# Mutating a nanobody against a Dinghuibacter helix-turn-helix protein

The target is a helix-turn-helix protein from Dinghuibacter.

Target sequence: MDLSFDAALSPMTRSSLGKTISFRRKLLGLTREKLATLANINLRDVIRIEAGESPQIDDYILLIRGMDGDIFVRWNS

Starting nanobody, numbered sequentially along its chain: QVQLQESGGGLVQPGGSLRLSCAASGSISSKALLGWYRQPPGKQREWVATIAFLDRTKYADSVKGRFAISRDNAKNTVYLQMNDLKPEDTAVYYCNALSLVTESWGQGTQVTVSS

Predicted structure:
């Protein structure tokens, strides 16, 4: 994964992840409600994640996969 | 395209248990949301339970604590374990697979809870 997911993520990193989710959702023409359904998470959690609040890693993964995306990890060495 | 087939419905007394199965023919995307819905007599179809990637589950309030959704990826099958059944659980139960681009429904299996 080119992005780090842990409890120590900076507010700026979390904000960038949330905006990436929001940007992709809008590009696909999805409401937050529809994304919440596709990802099987509560609407409140979609709103909080897009606003840059710290998700559980599973929630972020579910949102990305609900939009037909994947997450992977790349090791720099 | 995925075809879904439910089984395991039947007649059961209140307090009893049933296990519904939904077999898929064809490939189900690992990104698909799998679920159970039901249509009570004379009412609209309503959501019962869903299971997503990482086995993240959600349940309607009316079944929480009594029903359990699960899946077996090797068998390409999703299950609904229904315990402590009540007359209001009487319905046709439908299996559903939802992805960003497609949605598939089974034909339904009747569950009747009656004394």
């Amino acid at each position: 994964m080119d992005l780090s997911f842990d409890a120590a993520l900076s507010p700026m990193t979390r904000s960038s992840l949330g905006k990436t989710i929001s940007f992709r959702r809008k590009l696909l023409g999805l409401t937050r409600e529809k994304l919440a359904t596709l990802a099987n998470i509560n609407l409140r959690d979609v709103i909080r994640i897009e606003a840059g609040e710290s998700p559980q890693i599973d929630d972020y993964i579910l949102l990305i996969r609900g939009m037909d995306g994947d997450i992977f990890v790349r090791w720099n060495s | 395209q995925v075809q879904l087939q439910e089984s395991g419905g039947g007649l059961v007394q209140p307090g009893g248990s049933l296990r519904l199965s939904c077999a898929a023919s064809g490939s189900i995307s690992s990104k698909a949301l799998l679920g159970w819905y039901r249509q009570p007599p004379g009412k609209q179809r309503e959501w019962v339970a869903t299971i997503a990637f990482l086995d993240r589950t959600k349940y309607a309030d009316s079944v929480k604590g009594r029903f359990a959704i699960s899946r077996d990826n090797a068998k390409n099958t999703v299950y609904l374990q229904m315990n402590d059944l009540k007359p209001e659980d009487t319905a046709v139960y439908y299996c559903n697979a939802l992805s960003l681009v497609t949605e598939s429904w089974g034909q339904g299996t009747q569950v009747t809870v009656s004394s």

Every structure and binding outcome here is computed rather than measured.

## L to Y at position 54 and V to R at position 101

What happens when the binder takes an aromatic ring in CDR2 and a positive charge in CDR3? Predicted affinity rises sharply, and this variant becomes the parent sequence.

Binder L54 rests against target D58, while the larger tyrosine also reaches I61. Binder V101 has no stable partner, and its replacement lies near target R24, a like charge. Meanwhile, binder K31 trades a salt bridge to target D68 for contact with G69. The ring's broader packing seems the likelier benefit, but neither mutation is tested alone.

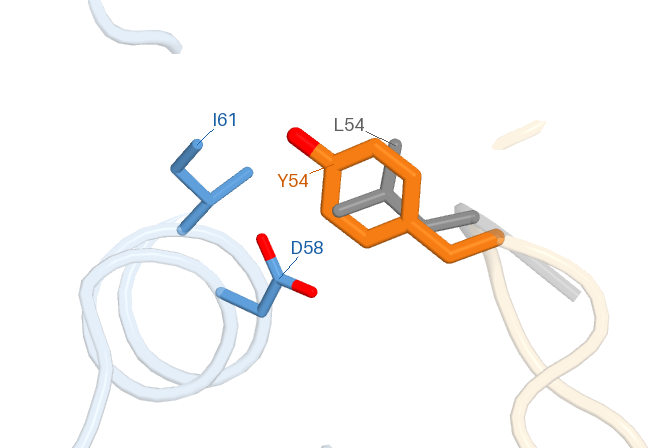
L to Y at position 54, with the old side chain gray, the new one orange, and target D58 and I61 blue. The close-ups each come from a single predicted structure, whose polar contacts are dashed; the text goes by what most predictions agree on, which may be fewer bonds.

## K to R at position 58

Does it matter which basic residue occupies this CDR2 position? Predicted affinity stays about the same, so the parent sequence keeps lysine.

Both side chains lie against target N40, but arginine lacks lysine's hydrogen bond to N42. Binder K31 regains its salt bridge to target D68, which may offset the loss.

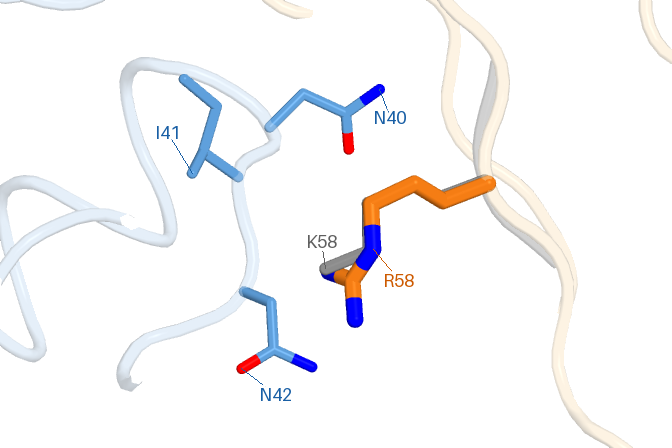
K to R at position 58, beside target N40, I41 and N42.

## L to V at position 33

How does a shorter hydrophobic residue fare in CDR1? The variant is predicted to bind far more weakly and is dropped.

Binder L33 sits against target N40, and with valine no reliable binding arrangement emerges. Valine branches closer to the backbone, so it may fall short of the target or alter the loop's shape.

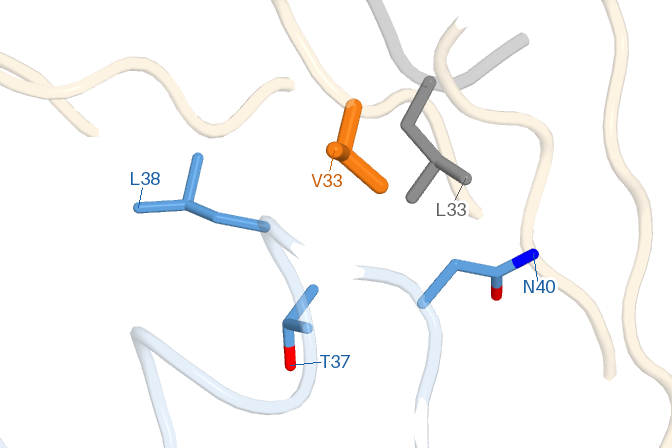
L to V at position 33, near target T37, L38 and N40.

## F to S at position 53

What comes of trading a CDR2 ring for a small hydroxyl group? The modelled interaction gets stronger, and serine joins the parent sequence.

Phenylalanine lies against target I61 and R65. Serine keeps the R65 contact and adds a hydrogen bond to it, while neighbouring binder Y54 exchanges contact with target D58 for R65. A polar partner for this arginine, together with the tyrosine's new packing, plausibly accounts for the gain.

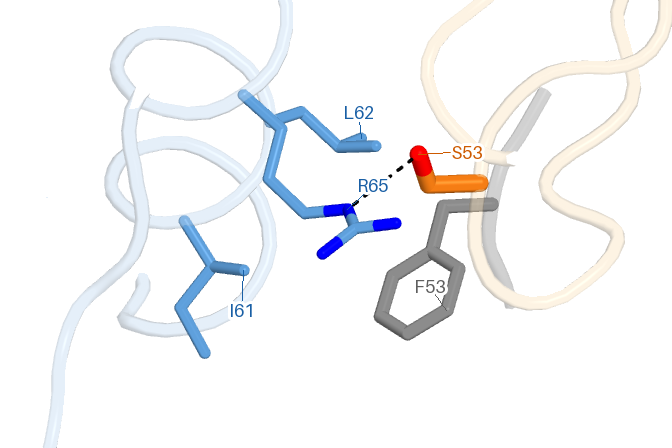
F to S at position 53, with target I61, L62 and R65.

## Y to K at position 54 and L to G at position 100

What if the tyrosine becomes charged and a CDR3 leucine becomes glycine? By the model, this variant is much less likely to bind, and neither mutation is kept.

In the parent sequence, Y54 covers target I61 and R65, and L100 nestles against target L28, L30 and M67. The variant cannot be placed with confidence. Lysine may repel R65, and glycine would leave the hydrophobic patch uncovered, but their effects cannot be separated.

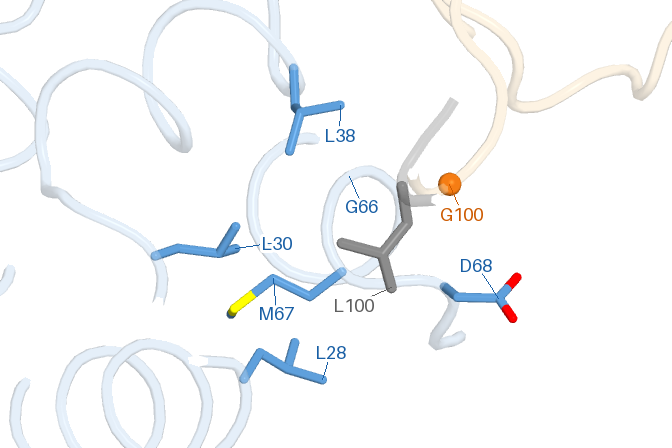
L to G at position 100, overlaid on the parent pose, with target L28, L30, L38, G66, M67 and D68.

## K to F at position 31

How does the binder respond to a ring in place of its CDR1 lysine? Predicted affinity falls steeply, so lysine stays.

Although close to the positive target R65, binder K31 lies along R65, D68 and G69 and forms a salt bridge with D70. Phenylalanine finds no lasting contact. Binder S30 also loses its hydrogen bond to target R65, and S53 its packing there. A new contact between binder L100 and target D68 apparently cannot compensate.

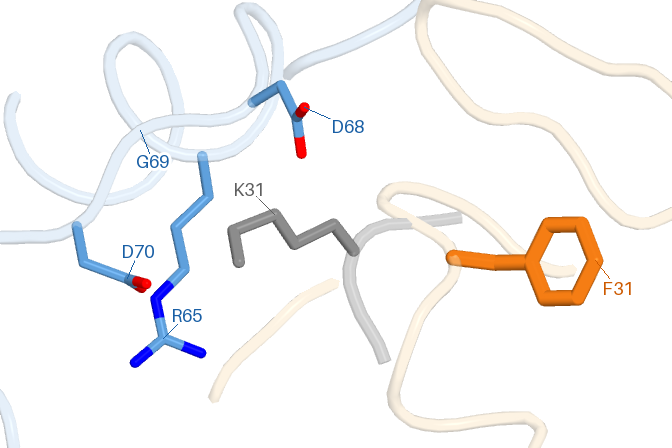
K to F at position 31, beside target R65, D68, G69 and D70.

## K to E at position 31

What does reversing the charge at this position do? The result is expected to be a much weaker binder and is set aside.

Glutamate could in principle pair with target R65, but it would also face D68 and lysine's former partner, D70. No convincing complex emerges. Both replacements at this position suggest that the acidic target loop favors a positive side chain.

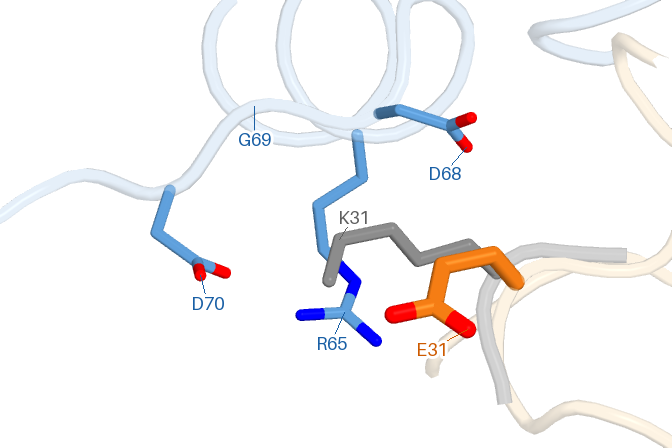
K to E at position 31, with target R65, D68, G69 and D70.

## R to L at position 56

What follows when a CDR2 arginine becomes purely hydrophobic? The modelled interaction gets far weaker, and arginine is retained.

Binder R56 makes a backbone hydrogen bond with target N40, forms a salt bridge with D59 and leans on L62. Leucine might suit L62 but cannot pair with D59, which may explain why the variant has no dependable placement.

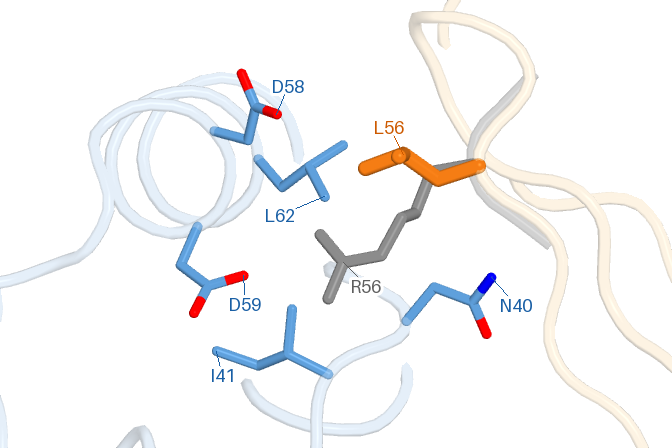
R to L at position 56, overlaid on the parent pose, with target N40, I41, D58, D59 and L62.

## T to H at position 50 and S to L at position 99

How do larger side chains fare at these small, polar positions? Predicted affinity drops a long way, leaving the parent sequence unchanged.

Binder T50 hydrogen-bonds to target N40, whereas binder S99 only grazes target L38. The variant's binding geometry is uncertain. Histidine may disrupt the hydrogen bond, or leucine may crowd CDR3.

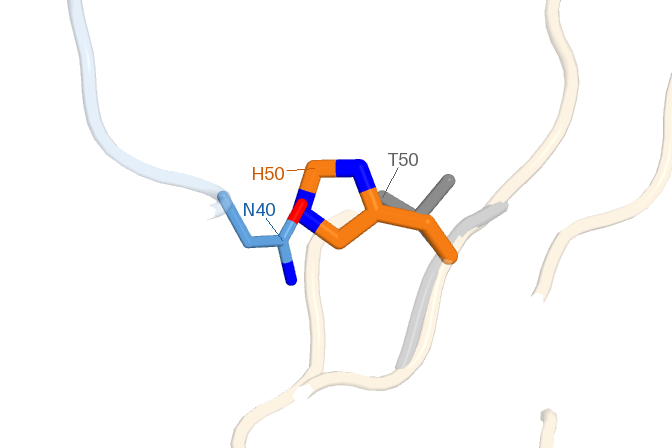
T to H at position 50, superimposed on the parent pose beside target N40.

## L to P at position 33 and S to I at position 53

What is the effect of proline in CDR1 alongside isoleucine in CDR2? The model makes binding far less likely, and both mutations are discarded.

In the current parent sequence, L33 touches target T37 and N40, and S53 hydrogen-bonds to target R65. The variant settles into no clear position. Proline restricts the backbone and isoleucine lacks a hydroxyl, so either could be responsible.

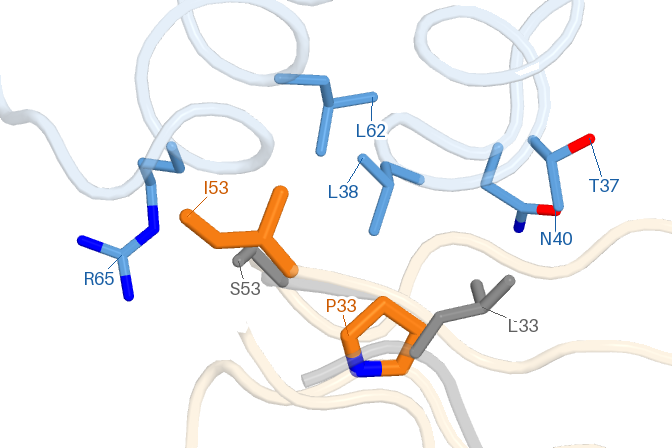
L to P at position 33 and S to I at position 53, overlaid on the parent pose, with target T37, L38, N40, L62 and R65.

## L to Y at position 33 and Y to F at position 54

What if one position gains a tyrosine while another gives one up? This variant is predicted to bind much more weakly and is not adopted.

Its complex is too uncertain to show contacts. Phenylalanine keeps the ring that meets target I61 and R65, so crowding by binder Y33 near target T37 and N40 is a reasonable suspect, though the missing hydroxyl could matter too.

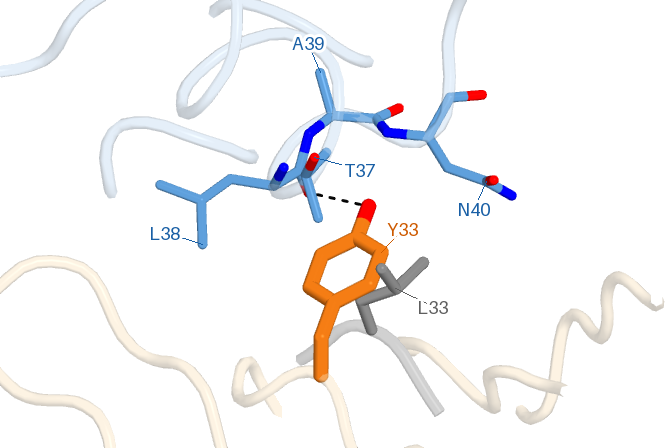
L to Y at position 33, near target T37, L38, A39 and N40.

## S to L at position 53

How does leucine compare with serine here? The modelled interaction weakens greatly, so serine remains.

Leucine's side chain cannot reproduce the hydrogen bond to target R65, and no trustworthy arrangement appears. Yet the earlier phenylalanine, also bulky and nonpolar, does support a defined complex. Side-chain shape may matter, but the contacts do not explain the size of this loss.

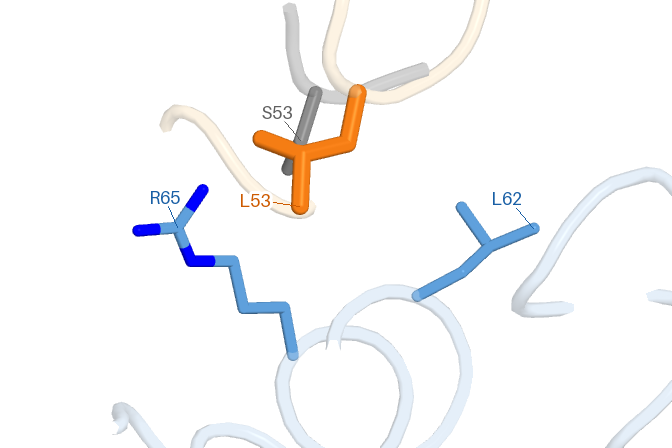
S to L at position 53, beside target L62 and R65.

## R to G at position 56

What happens with only a backbone at this position? Predicted affinity falls markedly, and the mutation is rejected.

Glycine preserves the backbone hydrogen bond with target N40 but loses the D59 salt bridge and the L62 packing. Together with the leucine variant, this suggests that arginine's value lies in its long, charged side chain.

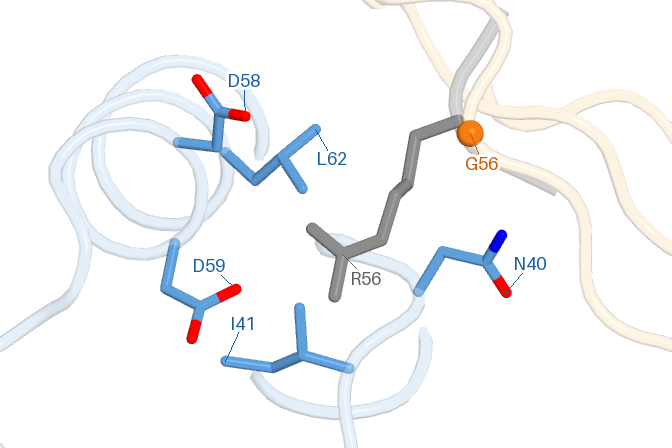
R to G at position 56, with target N40, I41, D58, D59 and L62.

## I to F at position 51 and S to Y at position 53

How does a more aromatic CDR2 perform? The variant is expected to be a far weaker binder, so the parent sequence stands.

Binder I51 only brushes target N40, while binder S53 hydrogen-bonds to target R65. The model cannot reliably position the variant. Phenylalanine might disturb the loop's base, or tyrosine might hold its hydroxyl too far out to replace serine's.

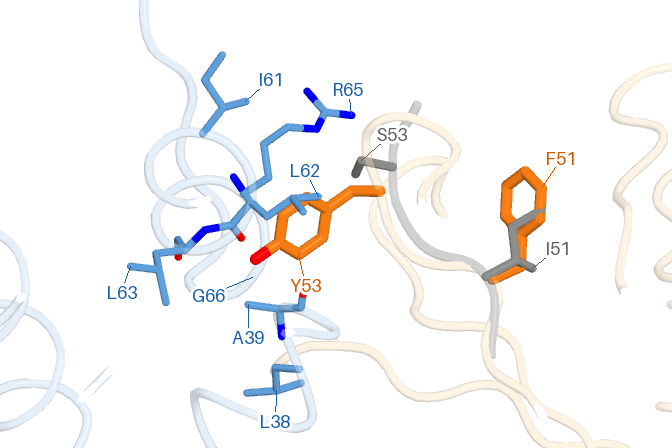
I to F at position 51 and S to Y at position 53, overlaid on the parent pose, with target L38, A39, I61, L62, L63, R65 and G66.

## T to I at position 57 and L to I at position 98

What does isoleucine do at both of these sites? The modelled interaction gets weaker, and neither mutation carries forward.

Binder position 57 skims target N40 with either residue. Binder L98 rests against target L38, whereas I98 makes only glancing contact with K34 and L38. That looser fit may explain the decline, despite a new backbone hydrogen bond between binder T50 and target N40, but position 57 could also contribute.

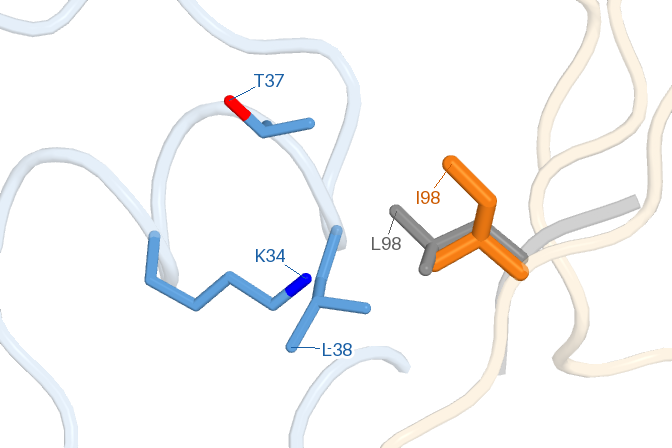
L to I at position 98, near target K34, T37 and L38.

## L to N at position 100

How does a polar residue of similar size fare in CDR3? It leaves the nanobody much less likely to bind, by the model, so leucine is kept.

Leucine's partners, target L28, L30 and M67, are all hydrophobic, and asparagine yields no well-defined complex. Burying its amide there would probably cost hydrogen bonds to water with little in return.

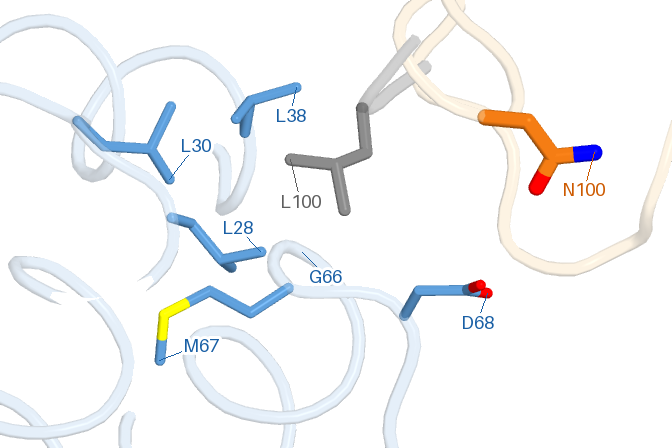
L to N at position 100, superimposed on the parent pose, with target L28, L30, L38, G66, M67 and D68.

## S to N at position 30 and L to R at position 100

What results from an amide in CDR1 and a charge in CDR3? There is a large fall in predicted affinity, and the variant is dropped.

Binder S30 hydrogen-bonds to target R65, a geometry asparagine may not match. Binder R100 might reach target D68, but it would put a charge against the hydrophobic patch. With no credible complex and both mutations made together, the cause stays open.

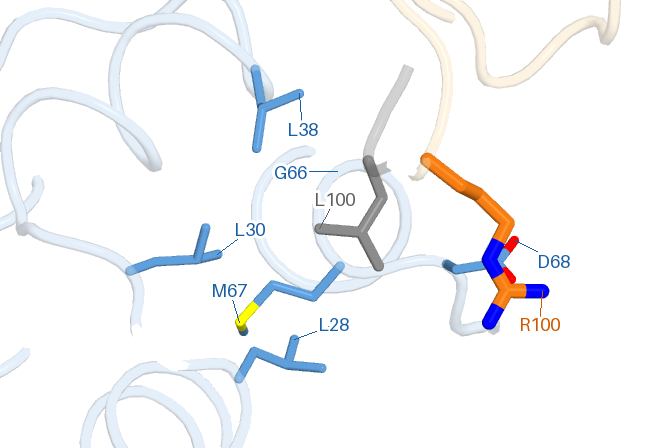
L to R at position 100, overlaid on the parent pose, with target L28, L30, L38, G66, M67 and D68.

## L to Q at position 100

Does a longer amide behave differently from asparagine? This variant too is predicted to bind far more weakly than the parent sequence, which keeps leucine.

The binder's placement is again unresolved. Glutamine has more reach, but its polar tip is presumably still a poor match for target L28, L30 and M67.

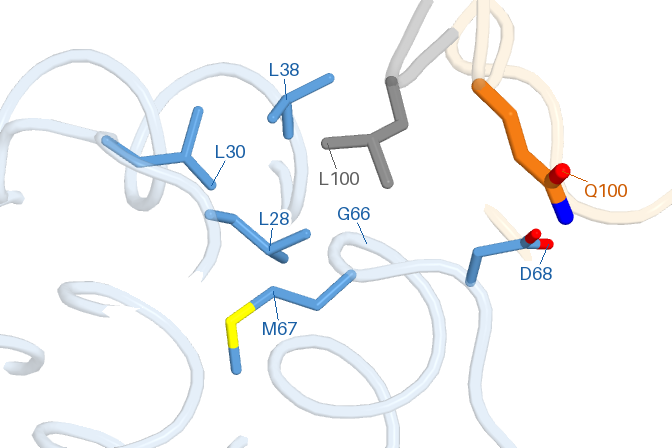
L to Q at position 100, superimposed on the parent pose, with target L28, L30, L38, G66, M67 and D68.

## The resulting design and what the target favors

The best design carries F to S at position 53, L to Y at position 54 and V to R at position 101. It is predicted to bind far more tightly than the starting nanobody, with moderate confidence in its modelled interface.

Final sequence: QVQLQESGGGLVQPGGSLRLSCAASGSISSKALLGWYRQPPGKQREWVATIASYDRTKYADSVKGRFAISRDNAKNTVYLQMNDLKPEDTAVYYCNALSLRTESWGQGTQVTVSS

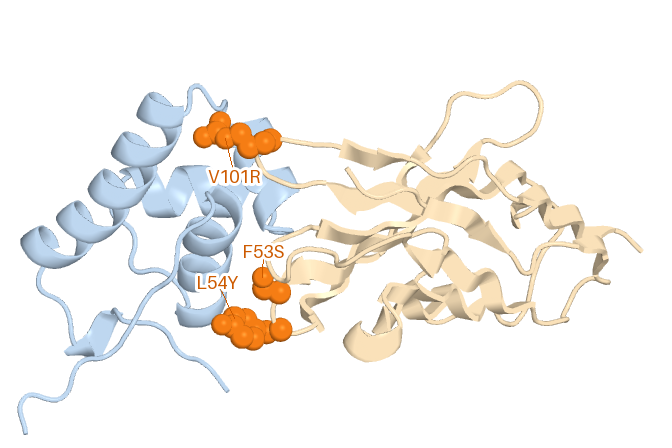
The whole final complex, with the target pale blue, the binder pale orange and side chains that differ from the start as orange spheres.

The predictions favor long, positive side chains facing the target's acidic residues: binder K31 at target D70, and binder R56 at target D59. They also favor leucine on the hydrophobic surface, with binder L100 against target L28, L30 and M67 and, less certainly, binder L98 against target L38.

Around target R65, the preferred binder offers small hydrogen-bonding residues, S30 and S53, and a ring, Y54, that also covers target I61. Of these, only position 53 is tested alone. Target N40 is surrounded by binder L33, T50, A52, R56 and K58, and arginine serves about equally well at position 58. Binder R101 has no established benefit of its own.

The models argue against removing the positive charge at binder position 31 or 56, making position 100 polar, shortening L33 to valine, or replacing S53 with leucine.